Mutations in a minibinder against a Burkholderia KfrB domain-containing protein

The target was a KfrB domain-containing protein from Burkholderia, and the sequence used may represent a single domain of it.

Target sequence: MATTKPQTTERPEPKTRSGHITHVTVANGSRNLDGPMPGRGERVTIHSLPPRGVPSGTYRLDTAAPAATKGGETYLGAIVHKDDRHVFQSVGSKVVRHDLDRFDAKKVPELGETRNISYLLGRARVQSLTRENEAER

Starting minibinder, 74 residues: SRSIAELIELLSPGHRAEFEPFLANVRKDVRTEPRMTGEKISEAGLEARIERSQKRLFRIYYRQVRREARRAAQ

In silico complex, binder last:
Amino acid sequence: MATTKPQTTERPEPKTRSGHITHVTVANGSRNLDGPMPGRGERVTIHSLPPRGVPSGTYRLDTAAPAATKGGETYLGAIVHKDDRHVFQSVGSKVVRHDLDRFDAKKVPELGETRNISYLLGRARVQSLTRENEAER
Amino acid sequence: SRSIAELIELLSPGHRAEFEPFLANVRKDVRTEPRMTGEKISEAGLEARIERSQKRLFRIYYRQVRREARRAAQ
């Protein structure tokens, strides 16, 4: 007869989400990807990888602000992390999170590149580094 | 010397169930990284990288499990 309850889950919980990456630290020739220890919450280095051109520093991903896609903002900075859903960019003292699904697949910036990213009609525009960026060095 | 498969046998079933999804996350992330960066790496090199990371994390996790067990016995 009628079902006793509807199937209302919009998105199944991915079984691989425990221990997600929260911090990237580039120092001493390594890019360390950190996340919480299972069941305890303490931060541990999950991966130790080559720097791949990411500038030295600590980049916090879990508090990264989502990019504003409607207001014409321009985001200038290095790409500090990429995963299967997001591109993370260091912009000033903050980390900005960009959704991968807003990019042309052929135009996704590479890790360690410094790029201007802006949005037009909700789609990401990725531009070459300008001379203004080099002057700031 | 021990494989990660051998090492996880040191865990109780409950701790193993807690830790195993973390191993899967590590495997996924290590496999994804070269694709995101364009790095060329062999399957053997990739598996070695995965195993090294999993063992390091196991050692950290296991030490904490044992510390908790000692505290609970006091």

The site centered on target strands carrying the hydrophobic M37, V44 and I46, together with H47. Around them lay the charged target residues R31, R40, E42, R52, K82 and D84. The binder met this surface mainly through its second and third helices. Every structure described here was computed, and every statement about binding was inferred from those models, with nothing measured.

Each mutant was made from the running best, initially the starting design, and compared with it. All mutations were in the binder, and residues belong to the binder unless identified as the target's.

Mutant 1. D29L replaced an aspartate in helix 2 that hydrogen-bonded to and rested against target H47. Computed binding went up, and the mutant became the running best. The leucine packed against target I21, L33 and I46. Elsewhere, S53 picked up a hydrogen bond to target H47, while E39 lost its salt bridge to target R52. Covering these aliphatic side chains with another hydrophobic group probably outweighed the polar contacts given up.

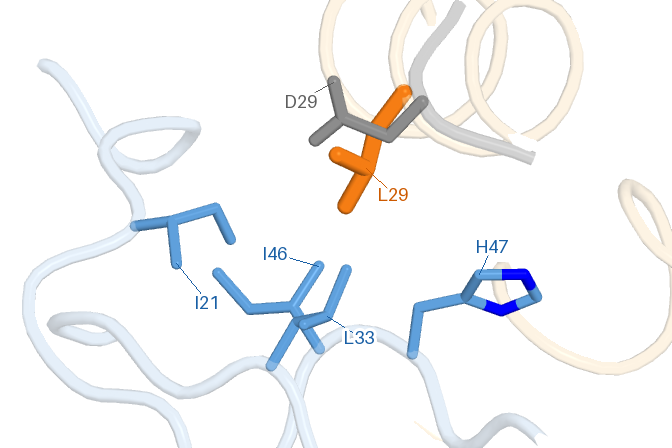
D29L near target I21, L33, I46 and H47, with the old side chain in gray, the new one in orange and target residues in blue. Only one of the repeated predictions is pictured each time, with dashes for its possible hydrogen bonds; a bond that most other predictions lack is treated as absent in the text.

Mutant 2. V30Q altered the next residue in helix 2, a valine lying against target H47. The mutation was predicted to be highly damaging and was dropped. No reliable binding arrangement emerged, so the glutamine's contacts could not be assigned. A longer, polar side chain may have been a poor substitute for the compact nonpolar surface of valine.

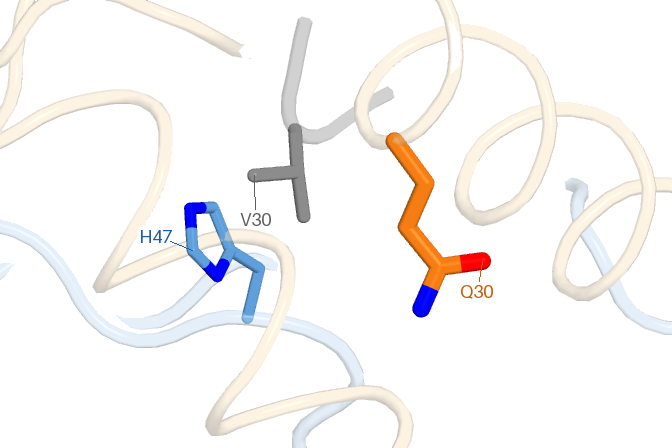
V30Q beside target H47, with the mutant overlaid on the earlier design's pose.

Mutant 3. E33Q, L57F and Y61E were introduced together. In helix 2, E33 had formed a salt bridge with target R31 and leaned on target L49. In helix 3, L57 had contacted target I46, and Y61 had contacted target M37. Computed binding went down sharply, and the binder could not be placed with confidence. Removing a charge pair, enlarging a packed residue and putting an acid beside methionine were all plausible causes, but their effects could not be separated.

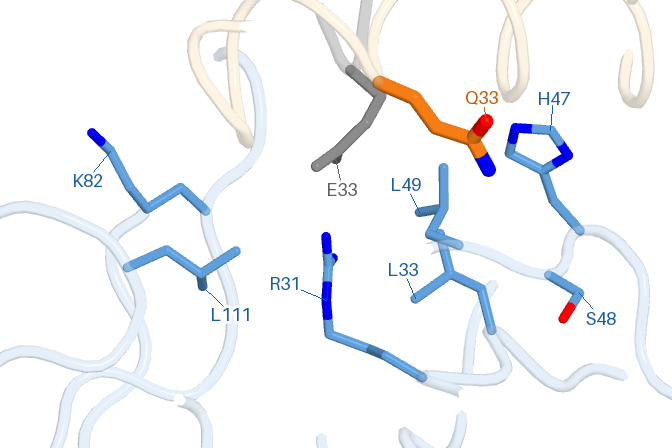
E33Q with nearby target residues including R31, L49 and K82, overlaid on the earlier design's pose.

Mutant 4. V30S exchanged the valine against target H47 for a small hydroxyl-bearing residue. A large reduction in affinity was expected, and valine was kept. The model gave no dependable complex. Since both a smaller and a larger polar residue had fared badly here, the loss of nonpolar packing was a likelier explanation than crowding alone.

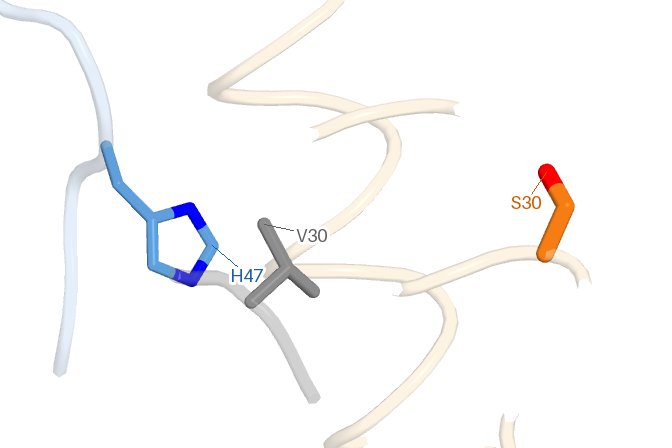
V30S beside target H47, superimposed on the earlier design's pose.

Mutant 5. E18Y, Y61F and Q64M changed three residues along one side of the interface. E18, in helix 2, had paired with target R40. In helix 3, Y61 had rested on target M37 and Q64 had hydrogen-bonded to target E42. The set was predicted to be severely damaging and was discarded. The binder's position became uncertain. Stripping polar groups from a region bordered by charged target residues may have been costly, although no single mutation could be blamed.

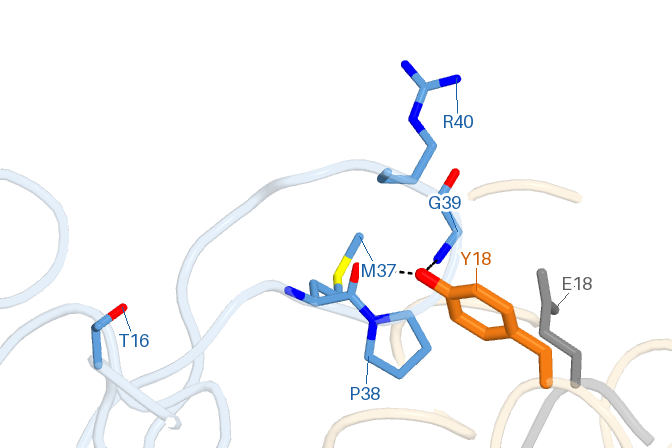
E18Y near target T16, M37, P38, G39 and R40.

Mutant 6. F22Q and T37F in helix 2 were combined with Q64W in helix 3. F22 had covered target M37, P38 and I46, T37 had made a backbone hydrogen bond with target R52, and Q64 had bonded to target E42. Computed binding went far down, leaving the running best unchanged. No credible docking was obtained. The mutant removed a ring from a hydrophobic patch and added bulky rings beside charged residues, and either change might have contributed.

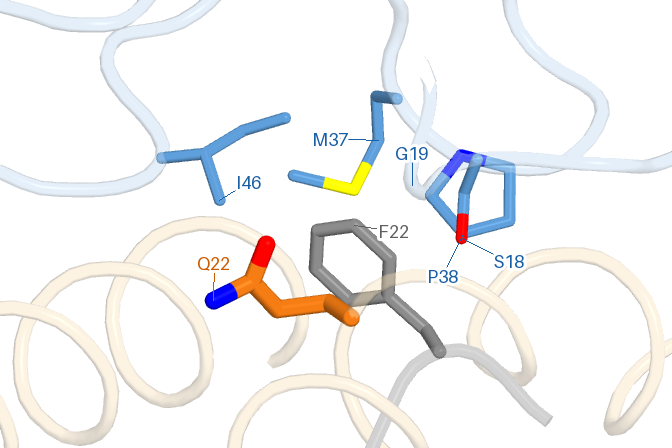
F22Q near target M37, P38 and I46, laid over the earlier design's pose.

Mutant 7. L29M, E33L and R56M were made together. L29 had sat against target I21, L33 and I46, and E33 had paired with target R31. R56, in helix 3, had touched target T45 and hydrogen-bonded to the backbone of target T45 and I46. The combination was expected to reduce affinity greatly and was rejected. Its placement on the target was unresolved. Leucine and methionine could not reproduce the salt bridge or the arginine's hydrogen bonds, which offered a possible explanation, though the change at position 29 could also have mattered.

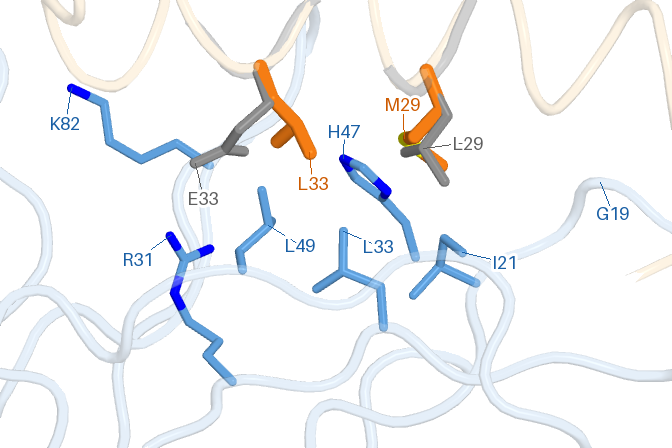
L29M and E33L near target I21, R31, L33, L49 and K82, overlaid on the earlier design's pose.

Mutant 8. V26P replaced a helix 2 valine that only grazed target I46 in the running best. The substitution was predicted to be very damaging and was not retained. The complex could not be modelled with confidence. So marginal a contact hardly explained the result. Proline lacks a backbone amide hydrogen, and it probably distorted the middle of a helix that carried much of the interface.

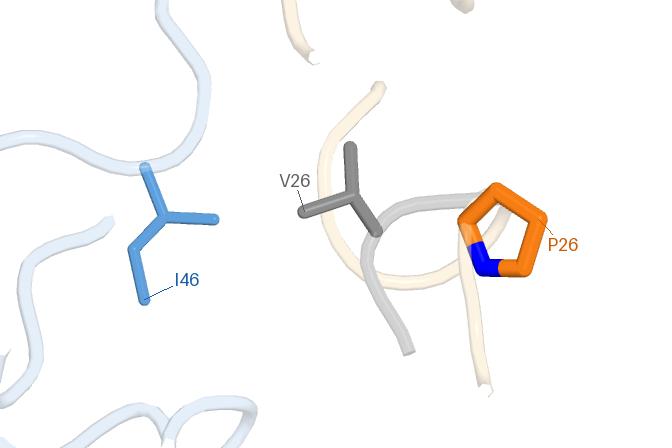
V26P beside target I46, superimposed on the earlier design's pose.

Mutant 9. N25F changed an asparagine in helix 2 that had no persistent contact with the target. Computed binding went up by a large margin, and this mutant became the running best. The ring settled against the target loop at G19, H20 and I21 and also reached target I46. Y61 gained contact with target P38, while S53 lost its bond to target H47 and R56 no longer packed against target T45. The phenylalanine probably filled unused space beside L29, extending the hydrophobic interface onto the loop.

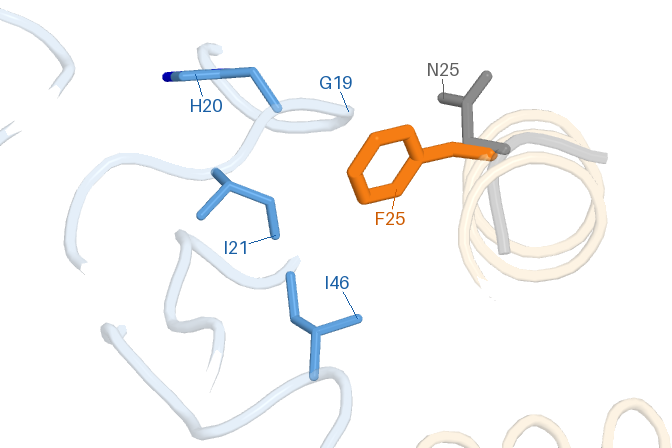
N25F with target G19, H20, I21 and I46, the old binder being overlaid on the new pose.

Mutant 10. E9Q removed a charge from helix 1, at a residue with no lasting target contact. It was predicted to be tolerated, with essentially no change in binding, and was not carried forward. The glutamine likewise stayed clear of the target, which probably explained why the charge mattered so little.

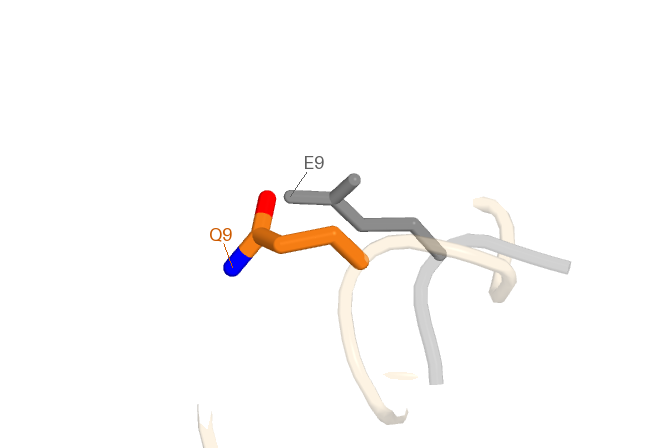
E9Q, with no target residue close enough to be drawn.

Mutant 11. S1G, K28H and S53T were introduced together. S1, at the N terminus, had no regular target contact. K28, in helix 2, had formed a salt bridge with target D84, and S53, in helix 3, had brushed target H47. The set was expected to enhance affinity, and all three mutations entered the running best. H28 hydrogen-bonded to target R17 and D84 and lay against target R17. P21 and A24 also engaged the target loop: P21 packed and formed a backbone-to-backbone hydrogen bond with target S18, and A24 met target R17. G1 remained out of contact, and T53 only skimmed target I46 and H47. A largely neutral histidine may have suited the nearby arginine better than lysine did, but its contribution was not isolated.

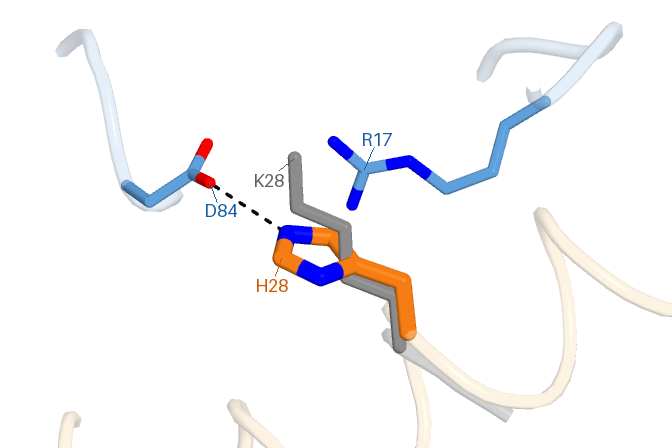
K28H with target R17 and D84.

Mutant 12. T37V exchanged a hydroxyl for a methyl group on a helix 2 residue resting against target R52. Computed binding stayed about level, and threonine was retained. The valine kept that contact and added one with target L111, but H28 lost its hydrogen bond to target R17 and E68 stopped packing against target R40. The gains and losses may have cancelled, or all may have been minor.

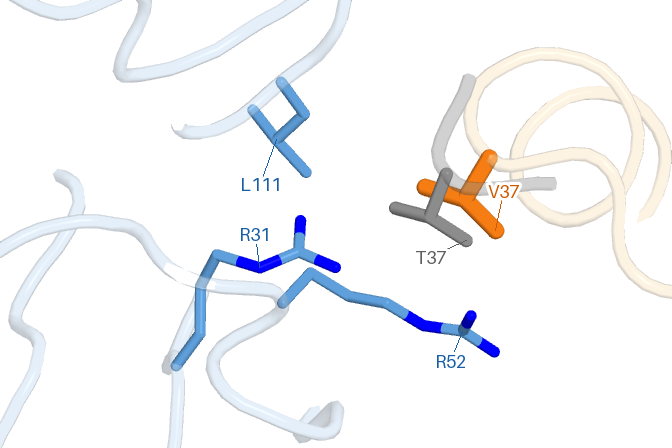
T37V near target R31, R52 and L111.

Mutant 13. A17E placed an acid in helix 2, where alanine had made no sustained target contact. No appreciable effect on affinity was expected, so the running best stood. The glutamate found no steady partner, and E68 lost its packing against target R40. The added charge probably remained in solvent.

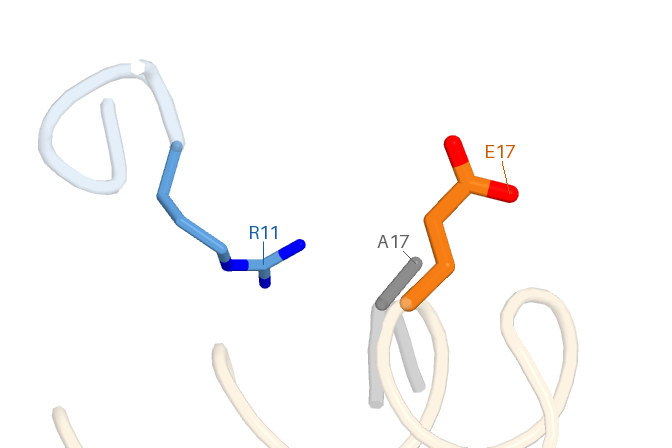
A17E in the vicinity of target R11.

Mutant 14. A17P and F22K in helix 2 were combined with E39N in the following loop. A17 had been clear of the target, F22 had covered target M37, P38 and I46, and E39 had lightly touched target R52. Together they were predicted to be strongly damaging and were dropped. The binder shifted on the target. K22 hydrogen-bonded to the backbone of target P36 and still met target P38, but no longer reached target M37 or I46. P21 and A24 came away from the target loop, while P17 stayed out of contact and N39 remained marginal. Lost hydrophobic cover at position 22 was a plausible cause, though the other mutations could not be excluded.

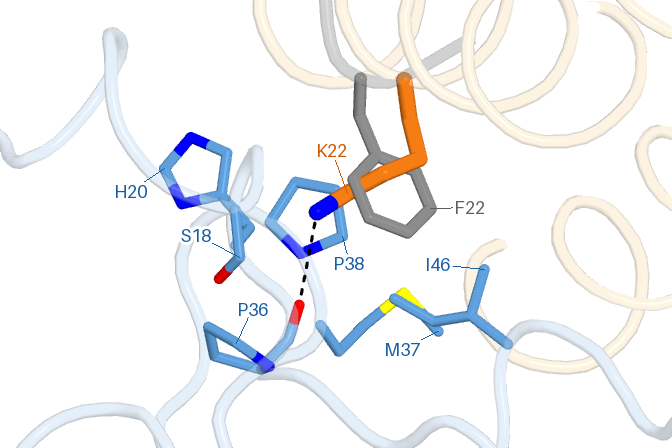
F22K near target P36, M37, P38 and I46.

Mutant 15. F19H altered a helix 2 phenylalanine that made only glancing contact with target M37 and P38. Computed binding went down steeply, and phenylalanine was kept. No trustworthy complex was produced, and the sparse original contacts did not account for this. F19 may have supported the binder's own fold or its neighboring interface residues in a way that a smaller, more polar ring could not.

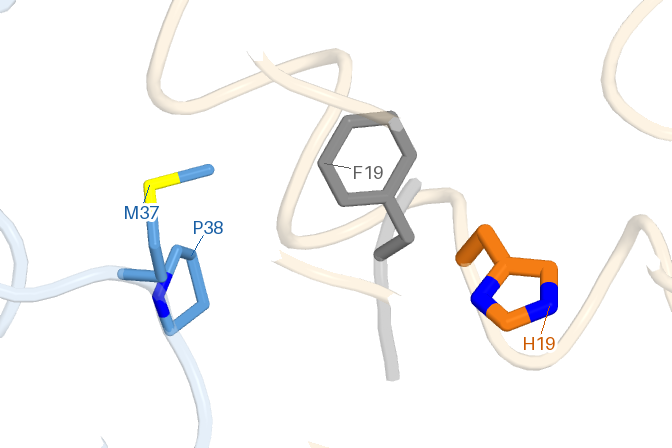
F19H beside target M37 and P38.

Mutant 16. L57R replaced the helix 3 leucine lying against target I46. It was expected to reduce affinity substantially and was rejected. The arginine still touched target I46 and added a hydrogen bond to the backbone of target T45. E18 gained a bond to the backbone of target G39, and L29 met target H47, but P21 and A24 lost their hold on target S18 and R17. A long, charged residue in this hydrophobic region probably unsettled the wider fit, at a cost the new bonds did not repay.

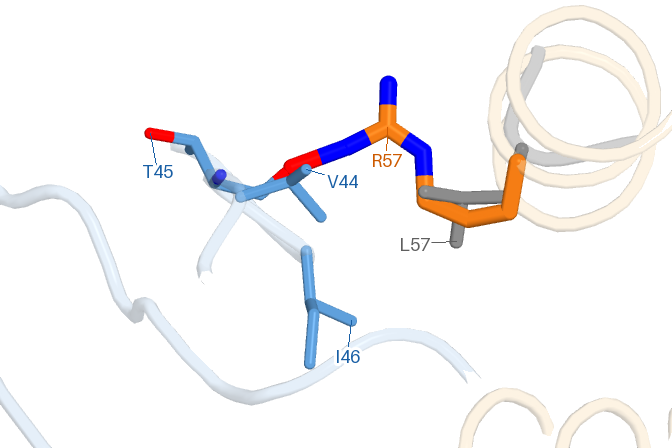
L57R with target V44, T45 and I46, the old binder being overlaid on the new pose.

Mutant 17. L29K changed the helix 2 leucine that now contacted target I21 and L33. The mutation was predicted to be damaging, and leucine stayed. The lysine kept contact with target I21 and hydrogen-bonded to target H81, but left target L33. Leucine had thus outperformed both an acid and a base here, suggesting that hydrophobic packing counted for more than a hydrogen bond.

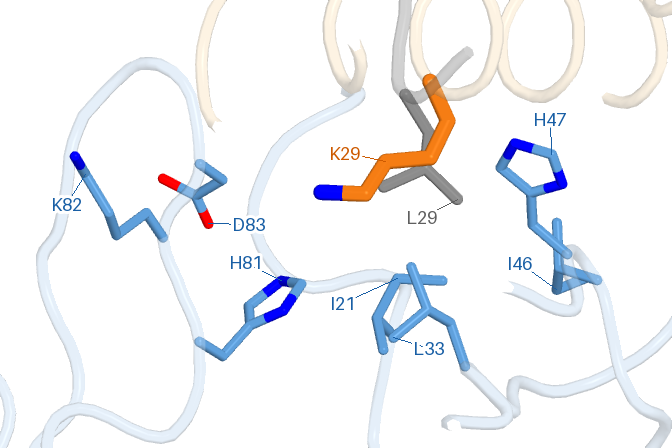
L29K with nearby target residues including I21, L33 and H81.

Mutant 18. F25S removed the helix 2 ring that spanned target S18, G19, H20, I21 and I46. Computed binding went down, and the mutation was not kept. The serine hydrogen-bonded to the backbone of target G19 but lost the ring's packing, and P21 and A24 released the target loop. New contacts from E18, F22 and L57 to target R40, H20 and M37, respectively, did not make up the difference. Like the original asparagine, serine was probably too small and polar to fill this space.

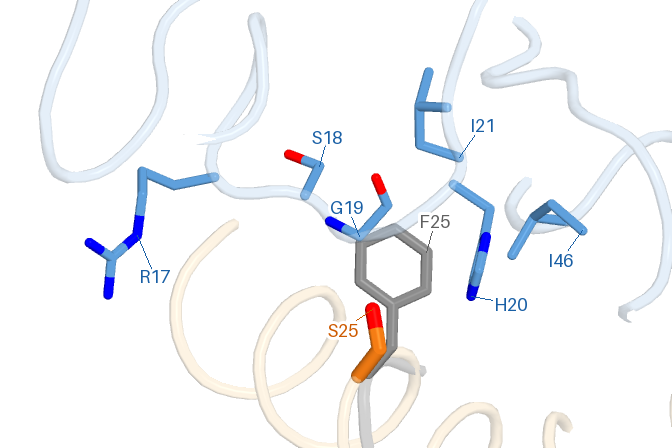
F25S near target S18, G19, H20, I21 and I46.

Mutant 19. F22I substituted a branched aliphatic residue for the helix 2 ring covering target M37, P38 and I46. A large loss of affinity was predicted, and the running best was unchanged. The isoleucine reached only target P38. E18 gained contacts with target G39 and R40, and L29 with target H47, but P21 and A24 again lost the target loop. Hydrophobicity alone appeared insufficient, and the reach of the ring was probably needed. The mutants carrying glutamine or lysine here were consistent with this, although each had other changes.

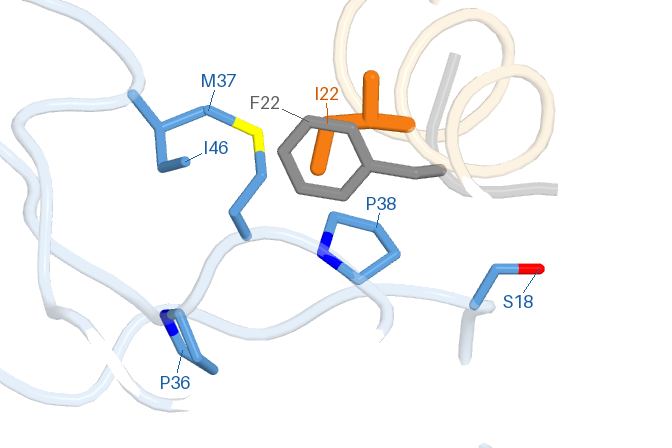
F22I near target P36, M37, P38 and I46.

The best design overall was mutant 11, which carried S1G, N25F, K28H, D29L and S53T. Its interface was modelled with confidence, and its computed binding was far above that of the starting design.

Final sequence: GRSIAELIELLSPGHRAEFEPFLAFVRHLVRTEPRMTGEKISEAGLEARIERTQKRLFRIYYRQVRREARRAAQ

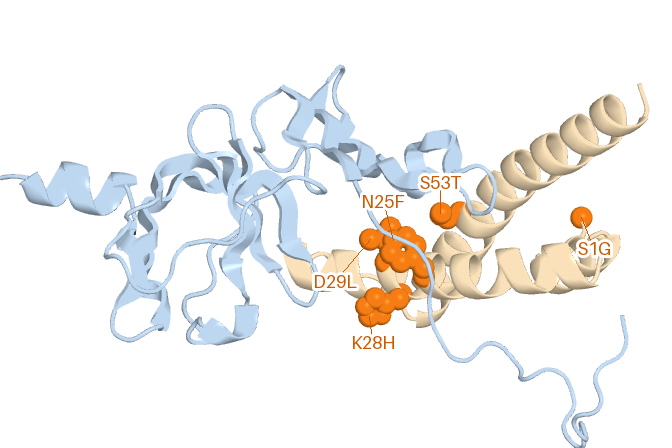
The final complex, with the target in pale blue, the binder in pale orange and side chains that differ from the start as orange spheres.

The predictions favored a continuous hydrophobic face centered on target I46. Single mutations supported phenylalanine at position 22 over target M37, P38 and I46, phenylalanine at 25 against the target loop from S18 to I21, leucine at 29 on target I21 and L33, valine at 30 on target H47, and leucine at 57 on target I46. I60 and Y61 extended this face over target M37, and phenylalanine was preferred at 19 despite its slight contact.

Around that center, the favored design matched polar groups to target partners: H28 to target R17 and D84, E33 to target R31, R56 to the backbone of target T45 and I46, Q64 and R67 to target E42, and E68 to target R40. None of these was mutated alone, so their individual value remained uncertain. Contact of P21 and A24 with target S18 and R17 accompanied the best predicted binding and disappeared in several poorer mutants. Positions 9, 17 and 37 tolerated the single substitutions tried, without benefit.

The predictions argued against charged or polar residues in the hydrophobic center, even when they formed new hydrogen bonds, against smaller side chains at positions 22 and 25, and against proline in the middle of helix 2.